# Shaping a helical minibinder against PM1958

A histidine, the first of an adjacent pair, stands where a loop runs into a helix in the UPF0306 protein PM1958 from Pasteurella multocida. Its ring can both form hydrogen bonds and lie against nonpolar side chains. PM1958 is the target here, and its partner is a minibinder of 78 residues. All structures and effects on binding are computed rather than measured, and they may be mistaken.

Target sequence: MHKRVVDFIKKQYLFTLACTENNLPWANAFYYVFDEKENRLIYITGDQTHHAKVLRNNSRVAGTIFVPTKFVPSLQGVQFTGRSSQLFSTQAEQARALYKTEYSHHLIDQLTVWQVELEYVRLVDNSLGLFSTIEWRKGQVVEETDHYA

Starting binder: SFEDDYEEKLEAFIEELREIFKGYDIEGFKNADEFIKVVSETEEFKEFFNRFMDQFGDPLLFFKLADAMEELFDELKS

Structure prediction before any mutation:
Amino acid sequence: MHKRVVDFIKKQYLFTLACTENNLPWANAFYYVFDEKENRLIYITGDQTHHAKVLRNNSRVAGTIFVPTKFVPSLQGVQFTGRSSQLFSTQAEQARALYKTEYSHHLIDQLTVWQVELEYVRLVDNSLGLFSTIEWRKGQVVEETDHYA
Amino acid sequence: SFEDDYEEKLEAFIEELREIFKGYDIEGFKNADEFIKVVSETEEFKEFFNRFMDQFGDPLLFFKLADAMEELFDELKS
């Protein structure tokens, strides 16, 4: 993943995550931690929430990470797609430990740990020019051809 | 209005949390961490928490709930 995309995602802390069941969309905001090694977003939630029930039946998600601003030339944001799933056992405890590097709260230990495995990411950064976008796709190994893949 | 309904529902959840905590011997716990670990494992709290998350679904309120639990423990222990 391009360093500018990585740096943006690591700097933010809140995403909107959209899920769907039978063409009915649902969306929530979550505090996240970016796991750069695995290209995933880690979040915490209750396992009996509506979004948890939806995600167990359909893991496909989309979402956004935007810096709130009314000043359009400074607009920066990420759009992404991927798969979200609950983690268990050792994988959950490893992800929880990573989450706890950014958030310190007692409830984190009592809640279920979830991930978003990123499949597509698009950074929009108007501070680099109005048409400045950088994309990443899972399985992409070369950035040298970014104006034609 | 939407804002009035939101604040009223949030206040109702905080009052429910207070009633849950009053069911415990707060003086028997050294600190909020030990109490929160015990109460958060109960079915009563888990049911409350899932309803809270479904009603609000706002990650800002998640950390505010967590802070409220610590403040409520301190209030009830004093």

Each trial alters the template, meaning the best design so far, and is judged against it. Changes always refer to binder residues. The first template is the starting binder, which has no reliable placement on the target.

## Trial 1: M53E

With M53E, the modelled interface improves. Glu53, in the binder's third helix, hydrogen bonds to target Thr45 and the backbone of Gly46, and rests against Thr45 and Thr49. This target loop offers hydroxyl and amide groups, which probably suit a carboxylate better than they suit the nonpolar methionine. Because the change is made alone, the gain belongs to it, and Glu53 enters the template.

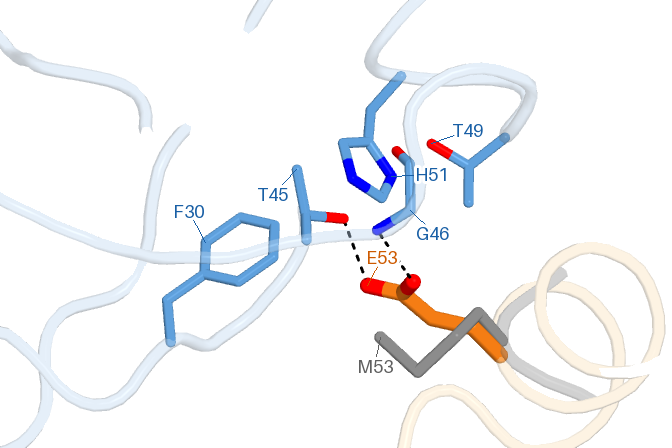
M53E, with the old side chain in gray, the new one in orange, and target Phe30, Thr45, Gly46, Thr49 and His51 in blue. Throughout, dashed lines are the polar contacts of just the one model drawn; a bond that most other predictions lack is treated as absent in the text.

## Trial 2: D54Q+L60W+A66P

After D54Q+L60W+A66P, the modelled interface deteriorates sharply. In the template, binder Asp54 lies against target Thr49 and His50 and hydrogen bonds to the His50 backbone. In the binder's fourth helix, Leu60 meets target Tyr31, and Ala66 meets target His105 and Leu107. The variant has no dependable placement. Proline is a plausible cause, since it interrupts helical hydrogen bonding, but the other changes may share the blame. The template stays.

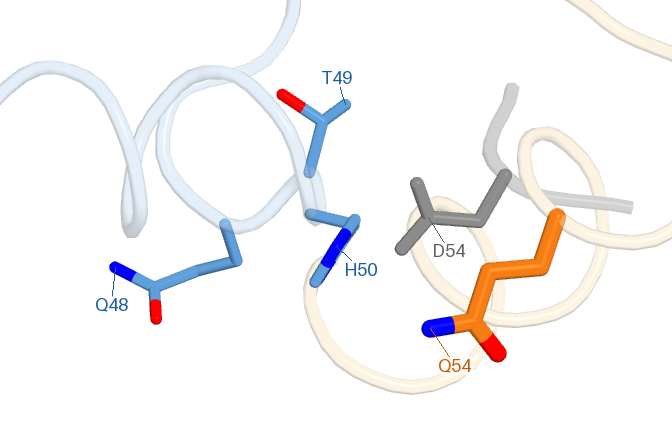
D54Q beside target Gln48, Thr49 and His50.

## Trial 3: K30D+I36V+E53M

The combination K30D+I36V+E53M makes the modelled interface deteriorate, and it is discarded. Binder Lys30, in a loop, has no lasting contact to lose, while Ile36 in the second helix leans on target His106. Restoring Met53 removes the carboxylate that bonds to target Thr45 and Gly46. That reversal may be enough to explain why this variant, like the starting binder, cannot be placed with confidence.

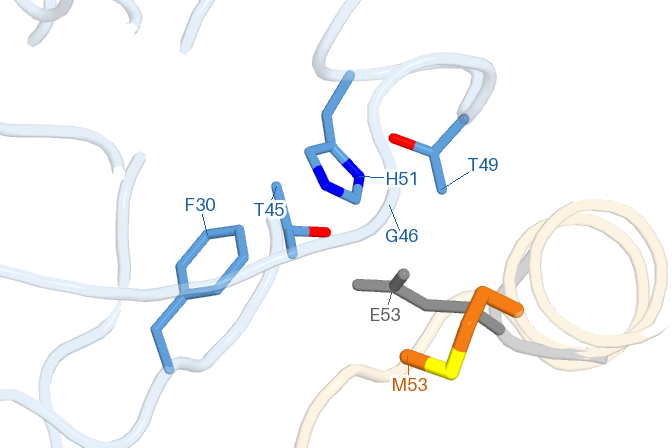
E53M among target Phe30, Thr45, Gly46, Thr49 and His51.

## Trial 4: K37Q+E41N+P59A

Under K37Q+E41N+P59A, the modelled interface deteriorates. Positions 37 and 41 of the binder's second helix only graze target Gln110, before and after. Binder Pro59, in the fourth helix, fits against target Leu14, Ala29 and Tyr31, whereas Ala59 meets Phe30 and Tyr31.

Elsewhere, binder Phe49 reaches target Leu107, and the backbone of binder Gly57 bonds to target Asn28. Losing the fit of the proline ring may outweigh these additions, although the contacts do not settle the matter. The template is retained.

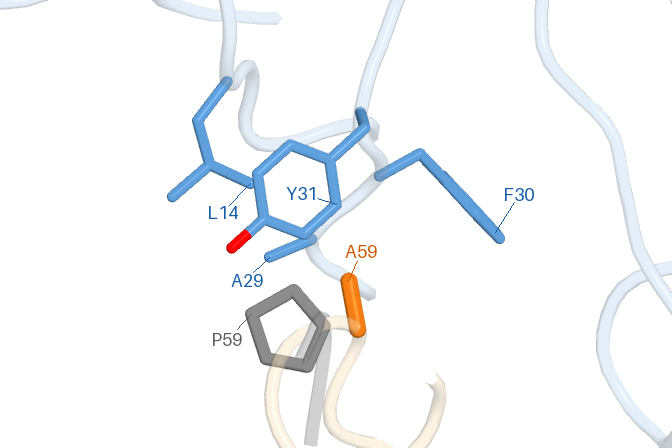
P59A with target Leu14, Ala29, Phe30 and Tyr31.

## Trial 5: F49V+D54L+A66M

F49V+D54L+A66M causes a large deterioration in the modelled interface. The variant has no well-defined position and is set aside. In the template, Phe49 of the third helix touches target Gly46 and Leu111. Valine is shorter and less favorable in a helix, and leucine at binder position 54 cannot make a side-chain hydrogen bond to target His50. Either could matter, and the effect of binder Met66 cannot be separated from theirs.

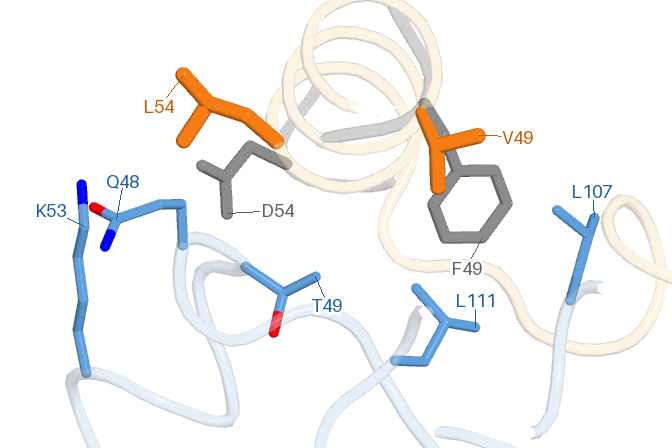
D54L and F49V, with the old binder laid onto the new pose, near target Gln48, Thr49, Lys53, Leu107 and Leu111.

## Trial 6: F49I+E53K+D54Q

When F49I+E53K+D54Q is applied, the modelled interface deteriorates severely. All three changes fall in the third helix, at positions that meet target Leu111 and the stretch from Thr45 to His50. Binder Lys53 replaces a hydrogen bond acceptor with a positively charged donor, probably a poor match for the groups that glutamate engages. No reliable arrangement emerges, and the template stands.

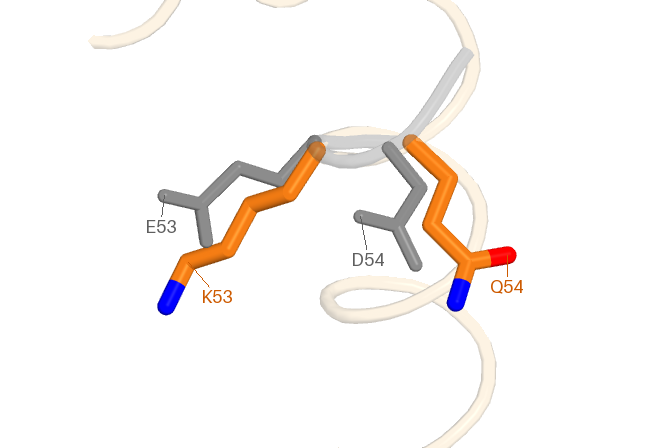
E53K and D54Q, with the old binder laid onto the new pose and no target residue near enough to draw.

## Trial 7: E41K+E53M+A66V

With E41K+E53M+A66V, the modelled interface deteriorates. Binder Glu41 only brushes target Gln110, so it has little direct contact to lose, while Val66 puts a branched side chain where alanine meets target His105 and Leu107. The return of binder Met53 is again the simplest explanation for an uncertain placement, though it is not isolated here. None of the changes is kept.

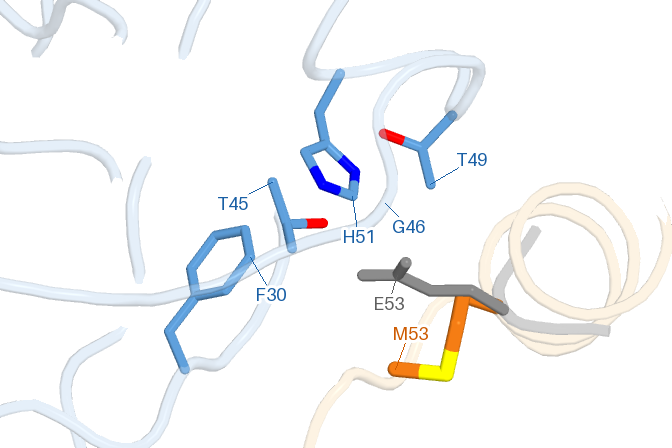
E53M and the surrounding target residues Phe30, Thr45, Gly46, Thr49 and His51.

## Trial 8: N50L+E53Y+A66Q

N50L+E53Y+A66Q leads the modelled interface to deteriorate, leaving the template as it is. Asn50, in the binder's third helix, hydrogen bonds to the backbone of target Asp47 and Gln48, which a leucine side chain cannot do. Tyrosine replaces the nearby carboxylate with a bulky ring, and glutamine adds polarity at the position facing target Leu107. The binder loses its defined position, plausibly because its polar links to the target loop are disturbed together.

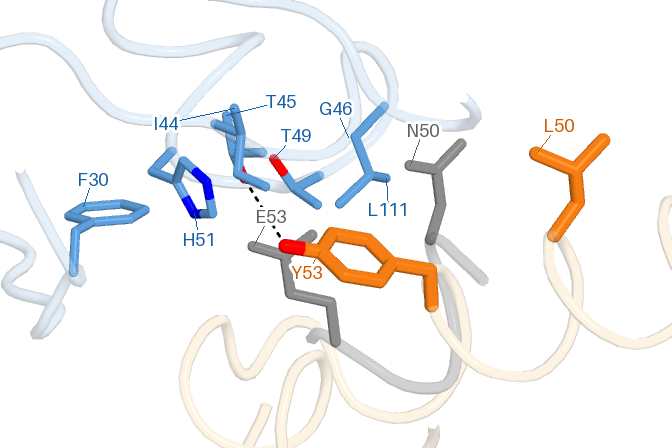
E53Y and N50L with target residues including Ile44, Thr45, Gly46 and Thr49.

## Trial 9: D33Y+F49Y+E53N

Following D33Y+F49Y+E53N, the modelled interface deteriorates greatly. Asp33, in the binder's second helix, hydrogen bonds to target His106, and tyrosine is unlikely to reproduce that geometry. Binder Tyr49 adds a hydroxyl at the position facing target Leu111, and Asn53 is shorter than glutamate and uncharged. With no trustworthy structure for the variant, these remain possible causes. The template is unchanged.

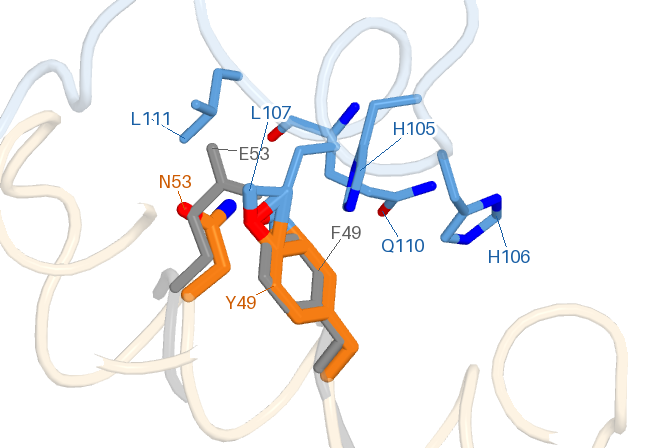
E53N and F49Y, with the old binder laid onto the new pose, alongside target His105, His106, Leu107, Gln110 and Leu111.

## Trial 10: G28K+S40V+A66M

G28K+S40V+A66M improves the modelled interface slightly. Binder position 28, in a loop, makes no persistent contact in either form. In the second helix, Val40 keeps serine's contact with target Gln110 and adds Leu107. Binder Met66 lies on target His106 and Leu107, where alanine meets His105 and Leu107.

Binder Phe49 also trades target Gly46 for Leu107, binder Lys37 reaches target His106, and binder Asn50 gains a hydrogen bond to target Asp47. Better nonpolar cover of Leu107 may explain the gain. All three changes enter the template, showing that Met66, part of a losing set in trial 5, is acceptable in other company.

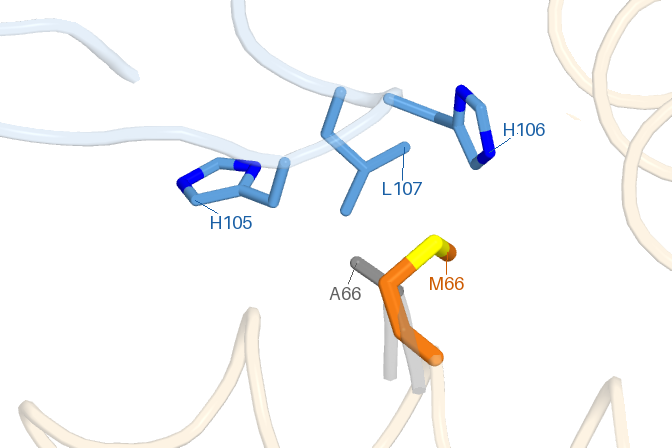
A66M next to target His105, His106 and Leu107.

## Trial 11: D33E+V40A+E53M

On making D33E+V40A+E53M, the modelled interface deteriorates. Glu33 lengthens the binder side chain that bonds to target His106, and Ala40 trims the one covering target Leu107 and Gln110. Binder Met53 once more removes the carboxylate that engages the target loop. Like every Met53 design so far, this one lacks a convincing placement, and it is dropped.

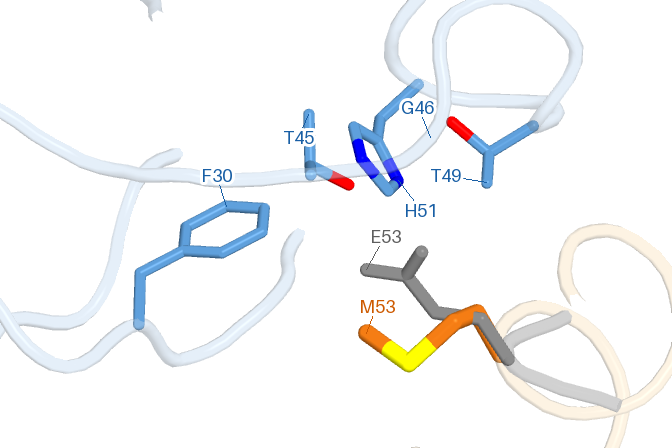
E53M shown with target Phe30, Thr45, Gly46, Thr49 and His51.

## Trial 12: F49L+D54K+F62L

With F49L+D54K+F62L, the modelled interface improves greatly, and all three changes are carried forward. The binder shifts on the target. Its Leu49 retains target Leu107 and Leu111 and adds Gln110. In the fourth helix, Leu62 meets target Thr45 and Leu111, whereas phenylalanine meets Ile44, His105, Leu107 and Leu111. Binder Lys54 rests on target Gln48, giving up aspartate's hydrogen bond to His50, which is evidently dispensable in this arrangement.

Along the second helix, Ile36 moves from target His106 to His105. Binder Val40 leaves target Leu107 for His106 and bonds through its backbone to Gln110, which binder Glu41 releases. Replacing two rigid rings with smaller leucines may let the helices settle more favorably, but no single change can claim the credit.

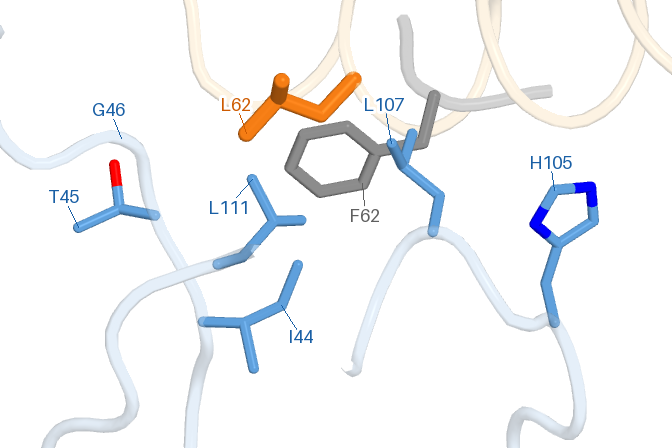
F62L amid target Ile44, Thr45, Gly46, His105, Leu107 and Leu111.

## Trial 13: V40R+M66Y+E70L

V40R+M66Y+E70L brings a steep deterioration of the modelled interface. In the template, Val40 fits against target His106 and Gln110, Met66 against target His105, Leu107 and Ile108, and Glu70, in the fourth helix, against target His105. A long, charged arginine and a rigid tyrosine may crowd these spaces, while leucine removes a polar neighbor of the histidine. The variant cannot be positioned reliably, so the template remains.

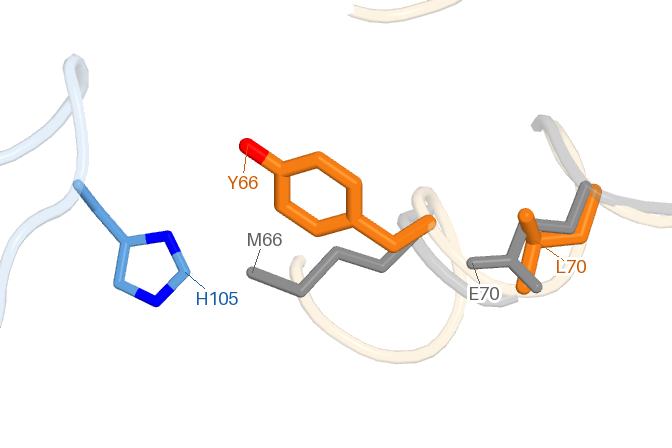
M66Y and E70L near target His105, with the old binder laid onto the new pose.

## Trial 14: I36N+N50K+L72I

After I36N+N50K+L72I, the modelled interface improves a little, and the changes are kept. Where binder Ile36 simply touches target His105, Asn36 hydrogen bonds to it and lies against His106. Binder Asn50 by now only grazes target Gln48, and Lys50 has no regular partner on the target. Neither does position 72 of the fourth helix, before or after.

Binder Met69 gains target His105 and Leu107, and binder Glu70 forms a hydrogen bond to His105. In exchange, binder Lys54 leaves target Gln48, and the binder's Met66 backbone loses its bond to His105. Better polar pairing around that histidine is a reasonable, though unproven, explanation.

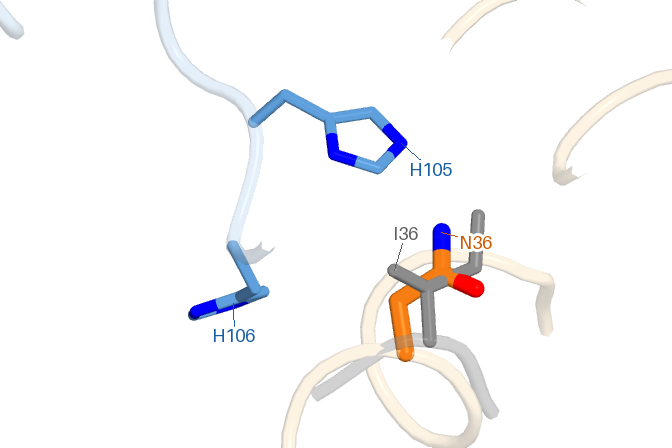
I36N beside target His105 and His106.

## What the target asks of a binder

The best design is the product of trial 14, with a confidently predicted interface that is far better than the starting one. It carries G28K+I36N+S40V+F49L+N50K+M53E+D54K+F62L+A66M+L72I.

Final binder: SFEDDYEEKLEAFIEELREIFKGYDIEKFKNADEFNKVVVETEEFKEFLKRFEKQFGDPLLLFKLMDAMEEIFDELKS

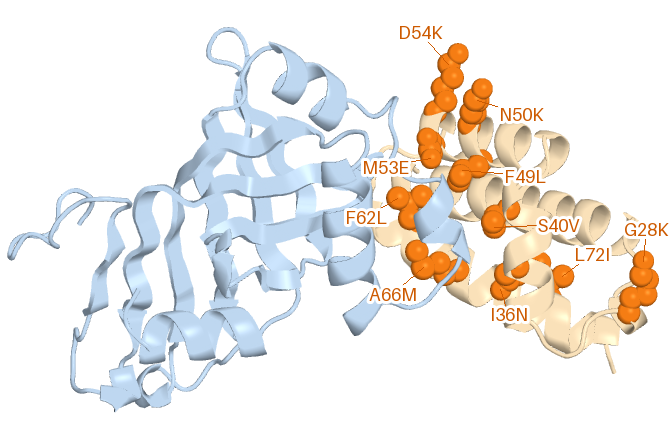
The whole final complex, with the target in pale blue, the binder in pale orange, and side chains that differ from the start as orange spheres.

The predictions favor a nonpolar center over target Leu107, Ile108 and Leu111, supplied by binder Phe45, Leu49, Leu62, Leu65, Met66 and Met69. Leucines at 49 and 62 and methionine at 66 fare best, though only as parts of combined changes. Binder Pro59, Leu60 and Phe63 extend the nonpolar surface across the target strand from Asn28 to Tyr31, with Phe63 also reaching target Tyr99 and Tyr103.

Around this center, the predictions favor hydrogen bonding partners. The clearest case is binder Glu53, which in the final model bonds to the backbone of target Asp47. Binder Asp33, Asn36 and Glu70 pair with target His105 and His106, while Glu41 and the backbone of a compact Val40 engage target Gln110.

The predictions argue most consistently against replacing Glu53. More tentatively, because these changes come only in groups, they disfavor alanine at 59, valine, isoleucine or tyrosine at 49, alanine or arginine at 40, and proline, valine, glutamine or tyrosine at 66.